# Side-chain changes in a minibinder against a TonB C-terminal domain protein

The target was a TonB C-terminal domain-containing protein from Rhodanobacteraceae, and the sequence used may be just one domain of it. The site lay mostly on strands and neighbouring loops, with a smaller contribution from helices.

Target sequence: MNTKSRRLAQTLVLAMAAMSAAPLLAQSNERMVGPEQIQSYWIMLNTKVDADIPNSGSNMDKPGCVAVSYMIGSDGVPQNVTVRKVVPQSGLDAVAKSVVKNFRYGPALKNNTHEPVNTYFIVPFNLPADPAQRQSIVNACKLTGYDQA

Starting minibinder, 86 residues: MLRFEPPKSPDVEVEGDEIVVLVNESLTDAIIAEARRLGRVAISVEPYGKGEVVEIRFKPSTDPRLPRLSDEEAAEELREFLRAQQ

Structure prediction before any mutation:
């Protein structure tokens, strides 16, 4: 009487994860443009911006800067507002984030497609009067990779 | 309230037979006067979005005593003028 053993050499097939779109399709493809070139794509419409200033927090009175990255959407409104640097460490990150969320943009004349772009802004705080010291503080918050203008 | 000024670069382009300028509204009189010196007359001034920016459109003047710059030459002179305002 043959006892048939069934093959159980199943390499369990890895869950064939649904062939979802390639990981590259989940990644943002918007160009990365620095503060010195953003006006070629988007024109800031406002020069006064309200900010929430907390009653307390560490180092709120120290000279410093905060770098905030964001995407300017096709409607000229910042999205994905993210604090990238805080120099020195302080509670001013929340203030800087609030400032950037209130930016509003119109498309530059050559931006016929209303192209969304990734950019950043350096929010200075408590800057000293000396221009060299001001520049040194701001330089500490510069980001790399925003060169695709 | 905190004030942040954007980095300034002139936004001046030739569109058909017009020169189009986006500029802070505070510079409206200055850019119109400079454009006239360059043989261009303002045909419209309109708000550009909700804020402090205006769009100004210029056409060639019919005054034969004014310069005969091409549209691109006049546009470049306006860009230089705006850079000097900073």
């Amino acid at each position: 009487m043959n006892t048939k053993s069934r093959r159980l050499a199943q390499t369990l097939v890895l869950a064939m994860a649904a062939m979802s779109a390639a990981p590259l399709l989940a990644q943002s493809n918007e160009r990365m443009v620095g503060p010195e070139q953003i006006q070629s794509y988007w024109i800031m419409l406002n020069t006064k911006v309200d900010a929430d200033i907390p009653n307390s927090g560490s180092n709120m009175d120290k000279p410093g800067c905060v770098a905030v990255s964001y995407m300017i959407g096709s409607d000229g409104v910042p999205q994905n507002v993210t604090v990238r640097k805080v120099v020195p460490q302080s509670g001013l990150d929340a203030v800087a984030k609030s400032v950037v969320k209130n930016f509003r943009y119109g498309p530059a004349l050559k931006n016929n497609t209303h192209e969304p772009v990734n950019t950043y802004f350096i929010v200075p705080f408590n800057l000293p009067a000396d221009p060299a010291q001001r520049q040194s503080i701001v330089n500490a918050c510069k980001l790399t990779g925003y060169d695709q203008a | 309230m905190l004030r942040f000024e954007p980095p300034k670069s002139p936004d001046v382009e030739v569109e058909g037979d017009e020169i189009v300028v986006l500029v802070n509204e505070s510079l409206t009189d200055a850019i119109i006067a400079e454009a006239r010196r360059l043989g261009r007359v303002a045909i419209s001034v309109e708000p550009y979005g909700k804020g402090e920016v205006v769009e100004i459109r210029f056409k060639p003047s019919t005054d034969p005593r004014l310069p005969r710059l091409s549209d691109e030459e006049a546009a470049e002179e306006l860009r230089e003028f705006l850079r000097a305002q900073q």

Every structure and binding outcome here was computed, and nothing was measured. Each design was made from the best design so far and compared with it.

## 1. L22Y

For the L22Y variant, predicted binding deteriorated sharply. Binder L22, in the third strand, had rested against L109 in a target loop. With tyrosine, the complex could not be modelled with confidence, so there were no new contacts to inspect. A plausible inference is that the larger, rigid ring did not fit the space that leucine occupied. L22 stayed.

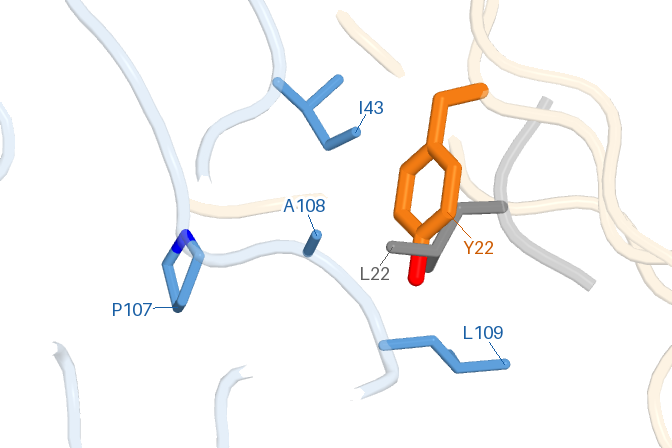
L22Y near target I43, P107, A108 and L109, with the old side chain in gray, the new one in orange and target residues in blue. Here and below, any dashes link polar atoms that lie close in one sampled model; the text follows the consensus of the predictions, so the two can differ.

## 2. E13K

E13K was predicted to reduce affinity. Binder E13, in the second strand, had touched target L109 and K110 and formed a salt bridge with K110. The lysine still touched L109 and hydrogen-bonded to its backbone, but lost K110. Replacing an opposite charge with a like one probably cost more than the new hydrogen bond returned, and E13 was retained.

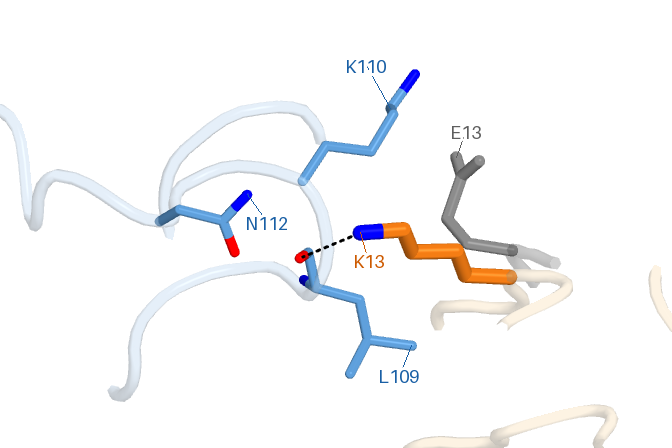
E13K beside target L109, K110 and N112.

## 3. G51D

The expected effect of G51D on affinity was strongly detrimental. Binder G51 sat in a loop and only grazed target L45, and the aspartate variant gave no reliable bound model. So slight a contact hardly explains the loss. Glycine may have allowed a backbone shape that aspartate disfavors, or the charge may have been unwelcome beside the leucine. The change was dropped.

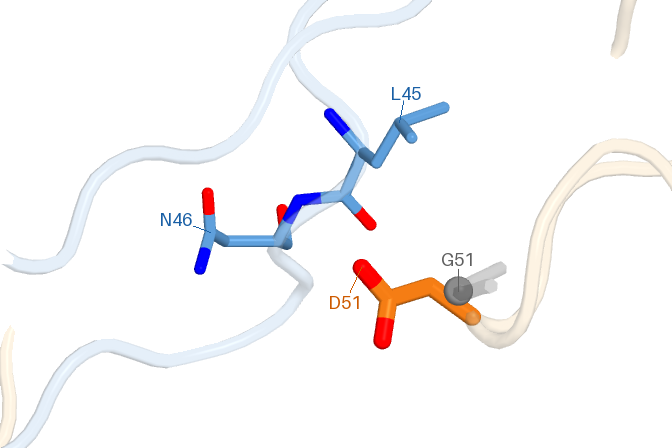
G51D with target L45 and N46.

## 4. P6I

With P6I, modelled affinity increased greatly. Binder P6, in the loop after the first strand, had contacted only target M44. Isoleucine kept that contact, reached target T47, V49, F103 and F121, and made a backbone-to-backbone hydrogen bond with T47. Elsewhere, binder K8 picked up target T47, while binder E52 gained a contact with N46 and a hydrogen bond to the T47 backbone.

Two features probably helped: isoleucine has a branched hydrocarbon side chain that suits a hydrophobic patch, and it has the backbone NH that proline lacks. This became the best design so far.

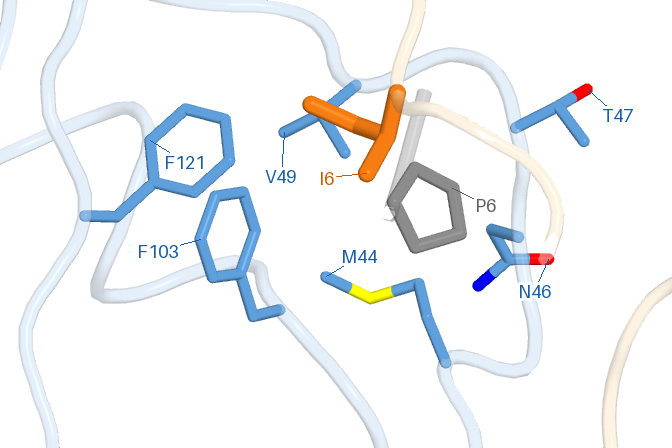
P6I among target M44, N46, T47, V49, F103 and F121, with the old binder laid onto the new pose.

## 5. R3S

Against the new baseline, R3S lowered predicted affinity a great deal. Binder R3, in the first strand, had lain against target K48 and formed a salt bridge with D50. Serine managed only a hydrogen bond to D50. Its neighbours shifted too: binder L2 gained packing against target A51 and F125, while binder F4 gained V49 but lost A51, V95 and V99. Arginine's reach and charge seem to have helped seat this strand, and R3 stayed.

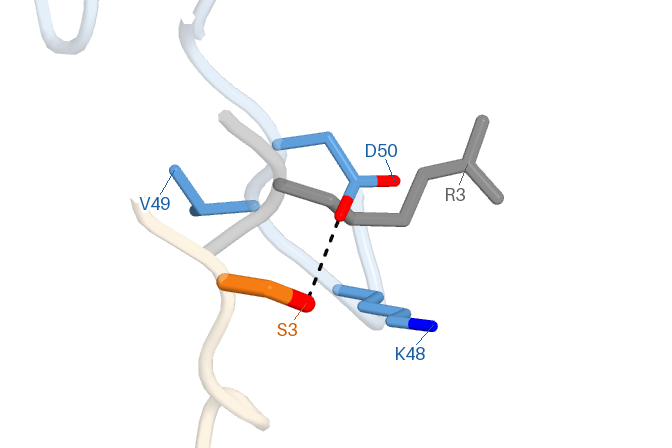
R3S next to target K48, V49 and D50.

## 6. E13W

Computed binding became far worse for the E13W variant. Where glutamate had met target L109 and paired with K110, tryptophan left no trustworthy pose. Both replacements at this position removed the negative charge and both lost ground, which suggests that the salt bridge mattered. The bulky indole may have added a fitting problem. The glutamate was kept.

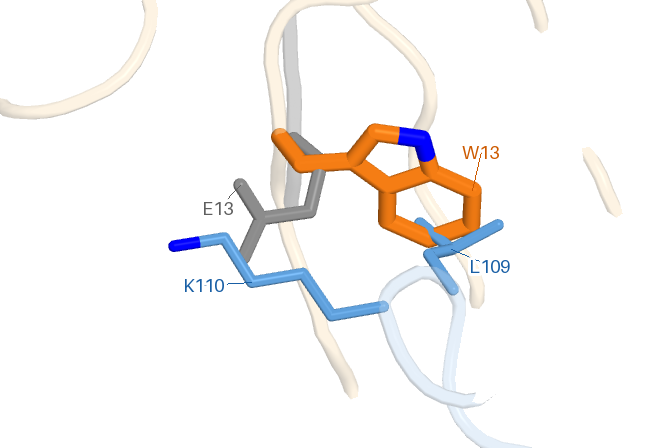
E13W by target L109 and K110, with the variant laid onto the earlier design's pose.

## 7. N24T

N24T came out as affinity-reducing in the prediction. At this position in the binder's third strand, both asparagine and threonine merely brushed target T47. The differences appeared along the first strand, where binder F4 lost target A51, V95 and F125 and gained F121, binder L2 gained F125, and binder R3 added packing against D50. The local contacts did not explain the result, and the change was discarded.

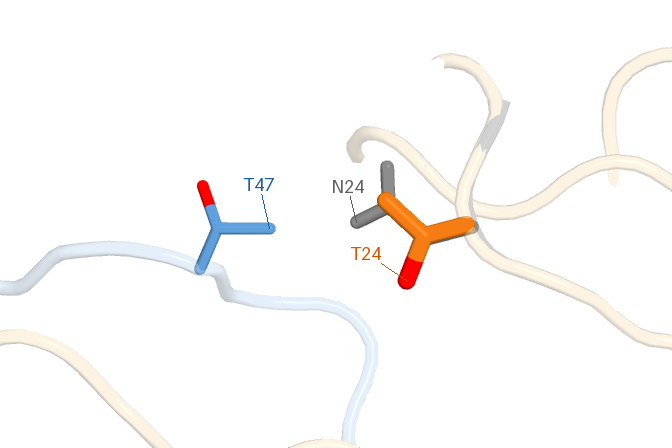
N24T and target T47.

## 8. L2M+D11E

The computed effect of L2M+D11E was severely detrimental. Binder L2, in the first strand, had shared a backbone hydrogen bond with target A51 and leaned on I53. Binder D11, in the second strand, had touched target L109 and hydrogen-bonded to its backbone. The double variant could not be placed confidently on the target. Either longer side chain might have upset a close fit, but neither was tested alone, and neither was carried forward.

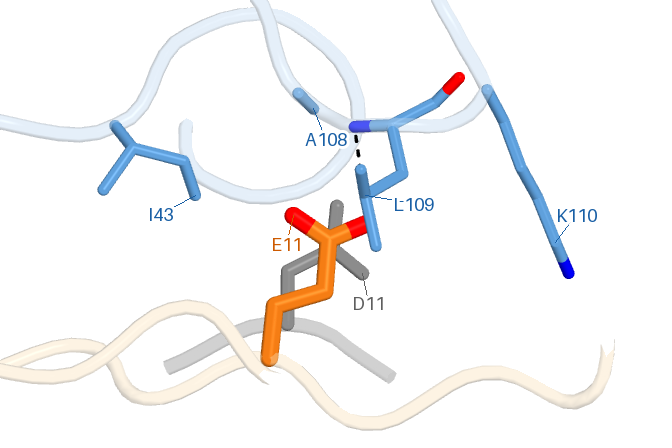
D11E near target I43, A108, L109 and K110.

## 9. Y48F+E52D

With Y48F+E52D, affinity was expected to decrease steeply. Both positions lay in binder loops. Y48 had covered target G106 and P107 and hydrogen-bonded to the P107 backbone. Phenylalanine kept the packing and added L45, but had no hydroxyl and lost the bond.

Binder E52 had bonded backbone to backbone with target L45, touched N46, and hydrogen-bonded to both the backbone and side chain of T47. The shorter aspartate was left with packing and a hydrogen bond at T47. New contacts from binder L2 to target F125 and binder S9 to target Q39 did not compensate. The lost hydrogen bonds were a likely cause, though this pair alone could not apportion blame. Both changes were rejected.

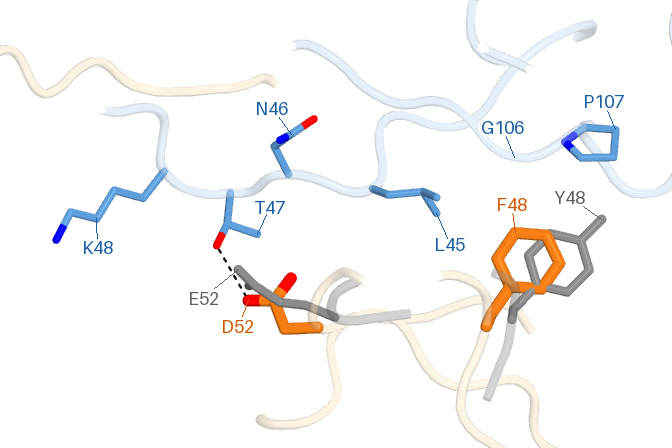
Y48F+E52D with target L45, N46, T47, K48, G106 and P107.

## 10. G49S

Relative to the best design so far, G49S lowered modelled affinity drastically. Binder G49 had only a glancing contact with target L45, and the serine variant had no dependable bound structure. Like G51 in the same loop, this glycine may have permitted a turn or a close approach that a side chain would hinder. It stayed in place.

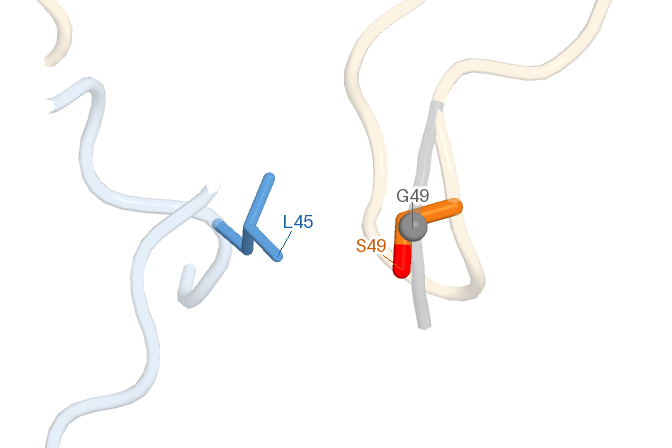
G49S beside target L45.

## 11. E15L+N24H

For the E15L+N24H variant, predicted binding improved. Binder E15, in the second strand, had scarcely reached target L109, whereas leucine packed against it. Histidine at binder position 24 likewise turned a marginal contact with target T47 into real packing, while binder K8 lost its contact with T47.

Leucine is a more natural partner for L109 than a carboxylate, and the histidine ring offers more surface than an amide. Either or both could have supplied the gain. The two joined P6I in the best design so far.

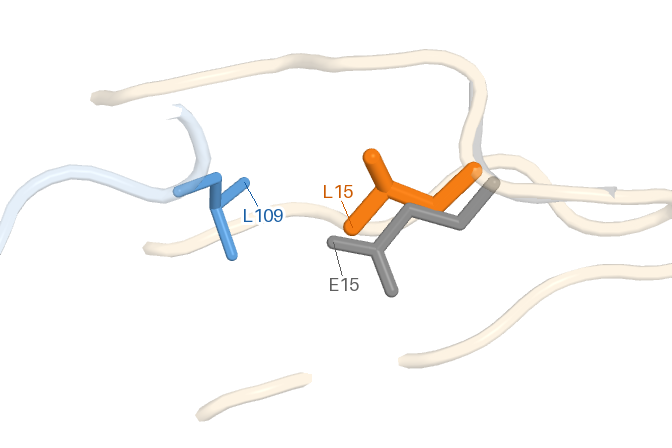
E15L and target L109.

## 12. P10S

P10S was predicted to enhance affinity. Binder P10, in the loop before the second strand, had made no consistent target contact, and serine only skimmed target Q39 and I43. Next door, however, binder S9 gained packing against I43, while binder E5 lost packing against target K48. Removing the proline's constraint may have let the loop settle closer to the target. P10S was carried forward.

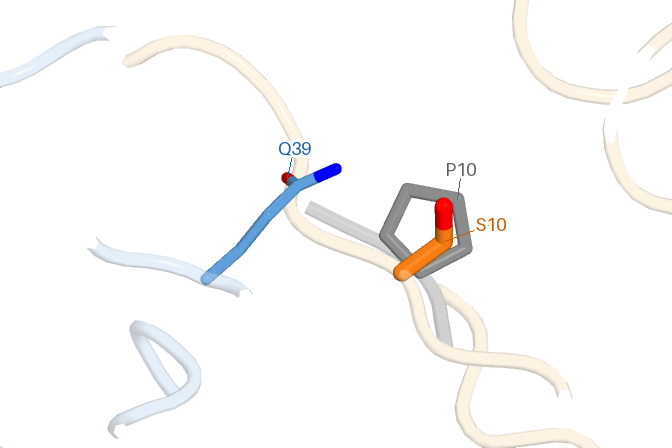
P10S near target Q39.

## 13. M1N+V20L

No real effect on affinity was expected from M1N+V20L. At the binder's N terminus, M1 had touched target D50, and asparagine instead hydrogen-bonded to target D52. In the third strand, binder position 20 contacted target L109 as either valine or leucine. These looked like even exchanges, although opposing effects could have cancelled. Neither was adopted.

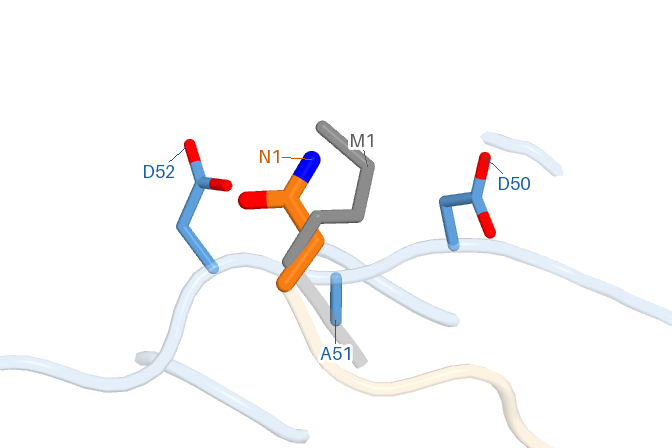
M1N with target D50, A51 and D52.

## 14. E55P

With E55P, computed affinity decreased. Binder E55, in the fifth strand, had lightly touched target L109. Proline made no lasting target contact, and binder Y48 lost its packing against target P107. Proline restricts the backbone and removes a hydrogen-bond donor, so it may have distorted the strand and the preceding loop. E55 was retained.

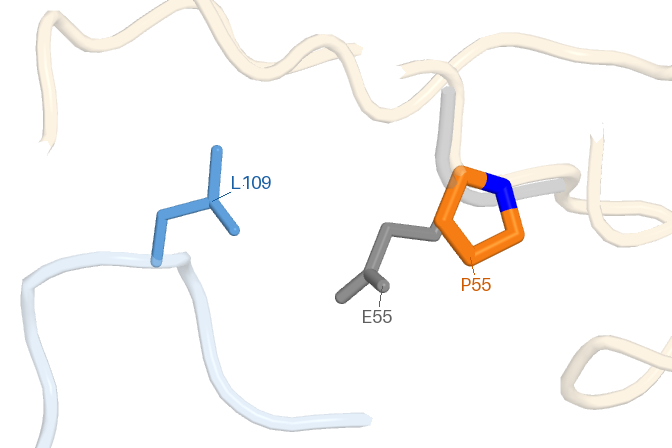
E55P and target L109.

## 15. R3I+L22W

Compared with the best design so far, R3I+L22W cut predicted affinity heavily. Binder R3 had engaged target K48 and D50, binder L22 had met L109, and the variant yielded no convincing complex. Isoleucine cannot form the salt bridge to D50, and tryptophan put a large ring where tyrosine had already fared badly. Either might have been enough, and both were dropped.

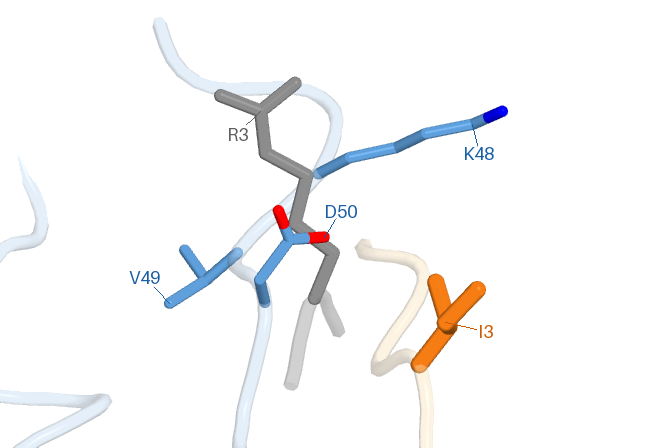
R3I beside target K48, V49 and D50.

## 16. E52D+A84E

For the E52D+A84E variant, modelled binding remained about the same. The binder's new aspartate kept the backbone hydrogen bond with target L45 but gave up glutamate's contacts with N46 and T47. Position 84, in the binder's second helix, had no regular target contact before or after. Binder E5 gained packing against target K48, and binder P7 against F121.

Unless A84E masked a loss, E52D was tolerable here. That casts suspicion on Y48F in design 9, though the backgrounds differed and Y48F was never isolated. The pair was not kept.

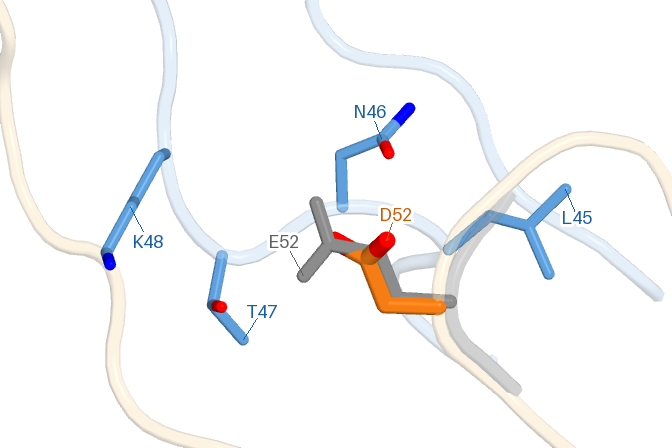
E52D near target L45, N46, T47 and K48.

## 17. L22W

L22W alone was predicted to be strongly affinity-reducing. Leucine's contact with target L109 gave way to a complex too uncertain to interpret. This change was thus sufficient for a loss like that in design 15, leaving the effect of R3I unknown. Both aromatics tried at binder position 22 did poorly, consistent with limited room, and leucine stayed.

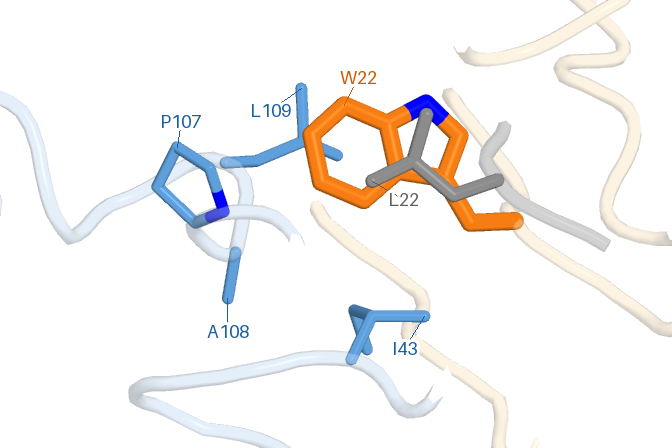
L22W with target I43, P107, A108 and L109.

## 18. F4D

F4D had no appreciable effect on computed affinity. Binder F4, in the first strand, had made a backbone hydrogen bond with target V49 and packed against A51, V95, V99, V123 and F125. Aspartate held no stable target contact. Binder M1 also lost target D50 and binder L2 lost A51 and I53, while binder P7 gained F121. The contacts did not explain why so much could go at so little cost. The change was not adopted.

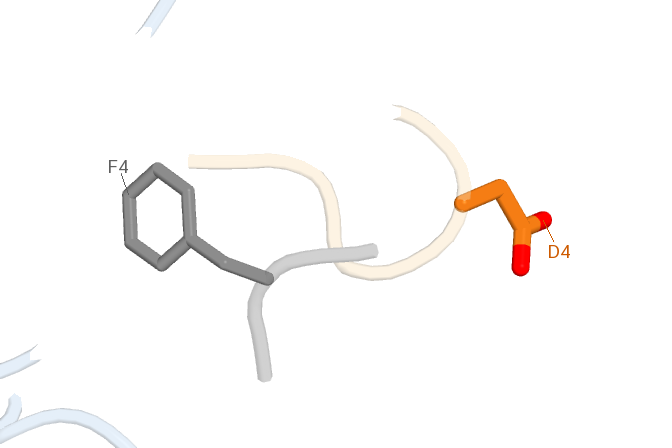
F4D, with the old binder laid onto the new pose and no target residue close enough to be drawn.

## The best design and what the target favors

The best overall was design 12, carrying P6I+P10S+E15L+N24H, and it was predicted to bind far better than the start.

Final sequence: MLRFEIPKSSDVEVLGDEIVVLVHESLTDAIIAEARRLGRVAISVEPYGKGEVVEIRFKPSTDPRLPRLSDEEAAEELREFLRAQQ

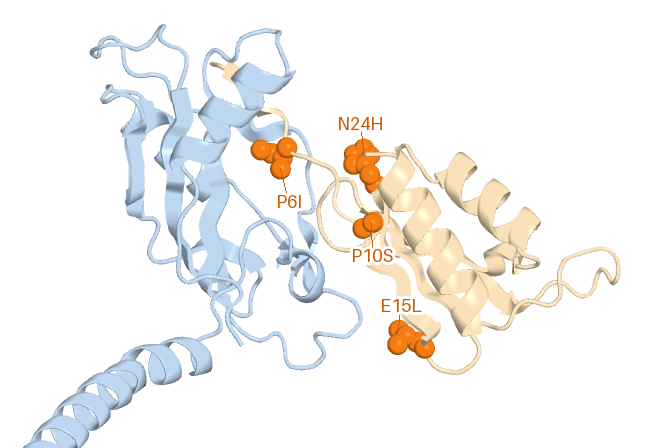
The whole final complex, with the target in pale blue, the binder in pale orange and side chains that differ from the start as orange spheres.

The predictions favored, above all, isoleucine over proline at binder position 6, where it reached target M44, V49, F103 and F121 and paired its backbone with T47. Around target L109 they favored aliphatic side chains of moderate size at binder positions 15, 20 and 22. They also favored complementary charges, with binder R3 facing target D50 and binder E13 facing target K110, and serine over proline at binder position 10.

Support for binder L15 and H24, and for keeping L2, D11 and the hydrogen-bonding Y48, came only from paired changes. Binder F4 and E52 made many contacts yet could be replaced in some variants without a predicted loss, so a well-connected residue was not necessarily an essential one.

The predictions disfavored large aromatics at binder position 22, removal of the charges at 3 and 13, side chains on the loop glycines 49 and 51, threonine at 24, and proline in the strand at 55.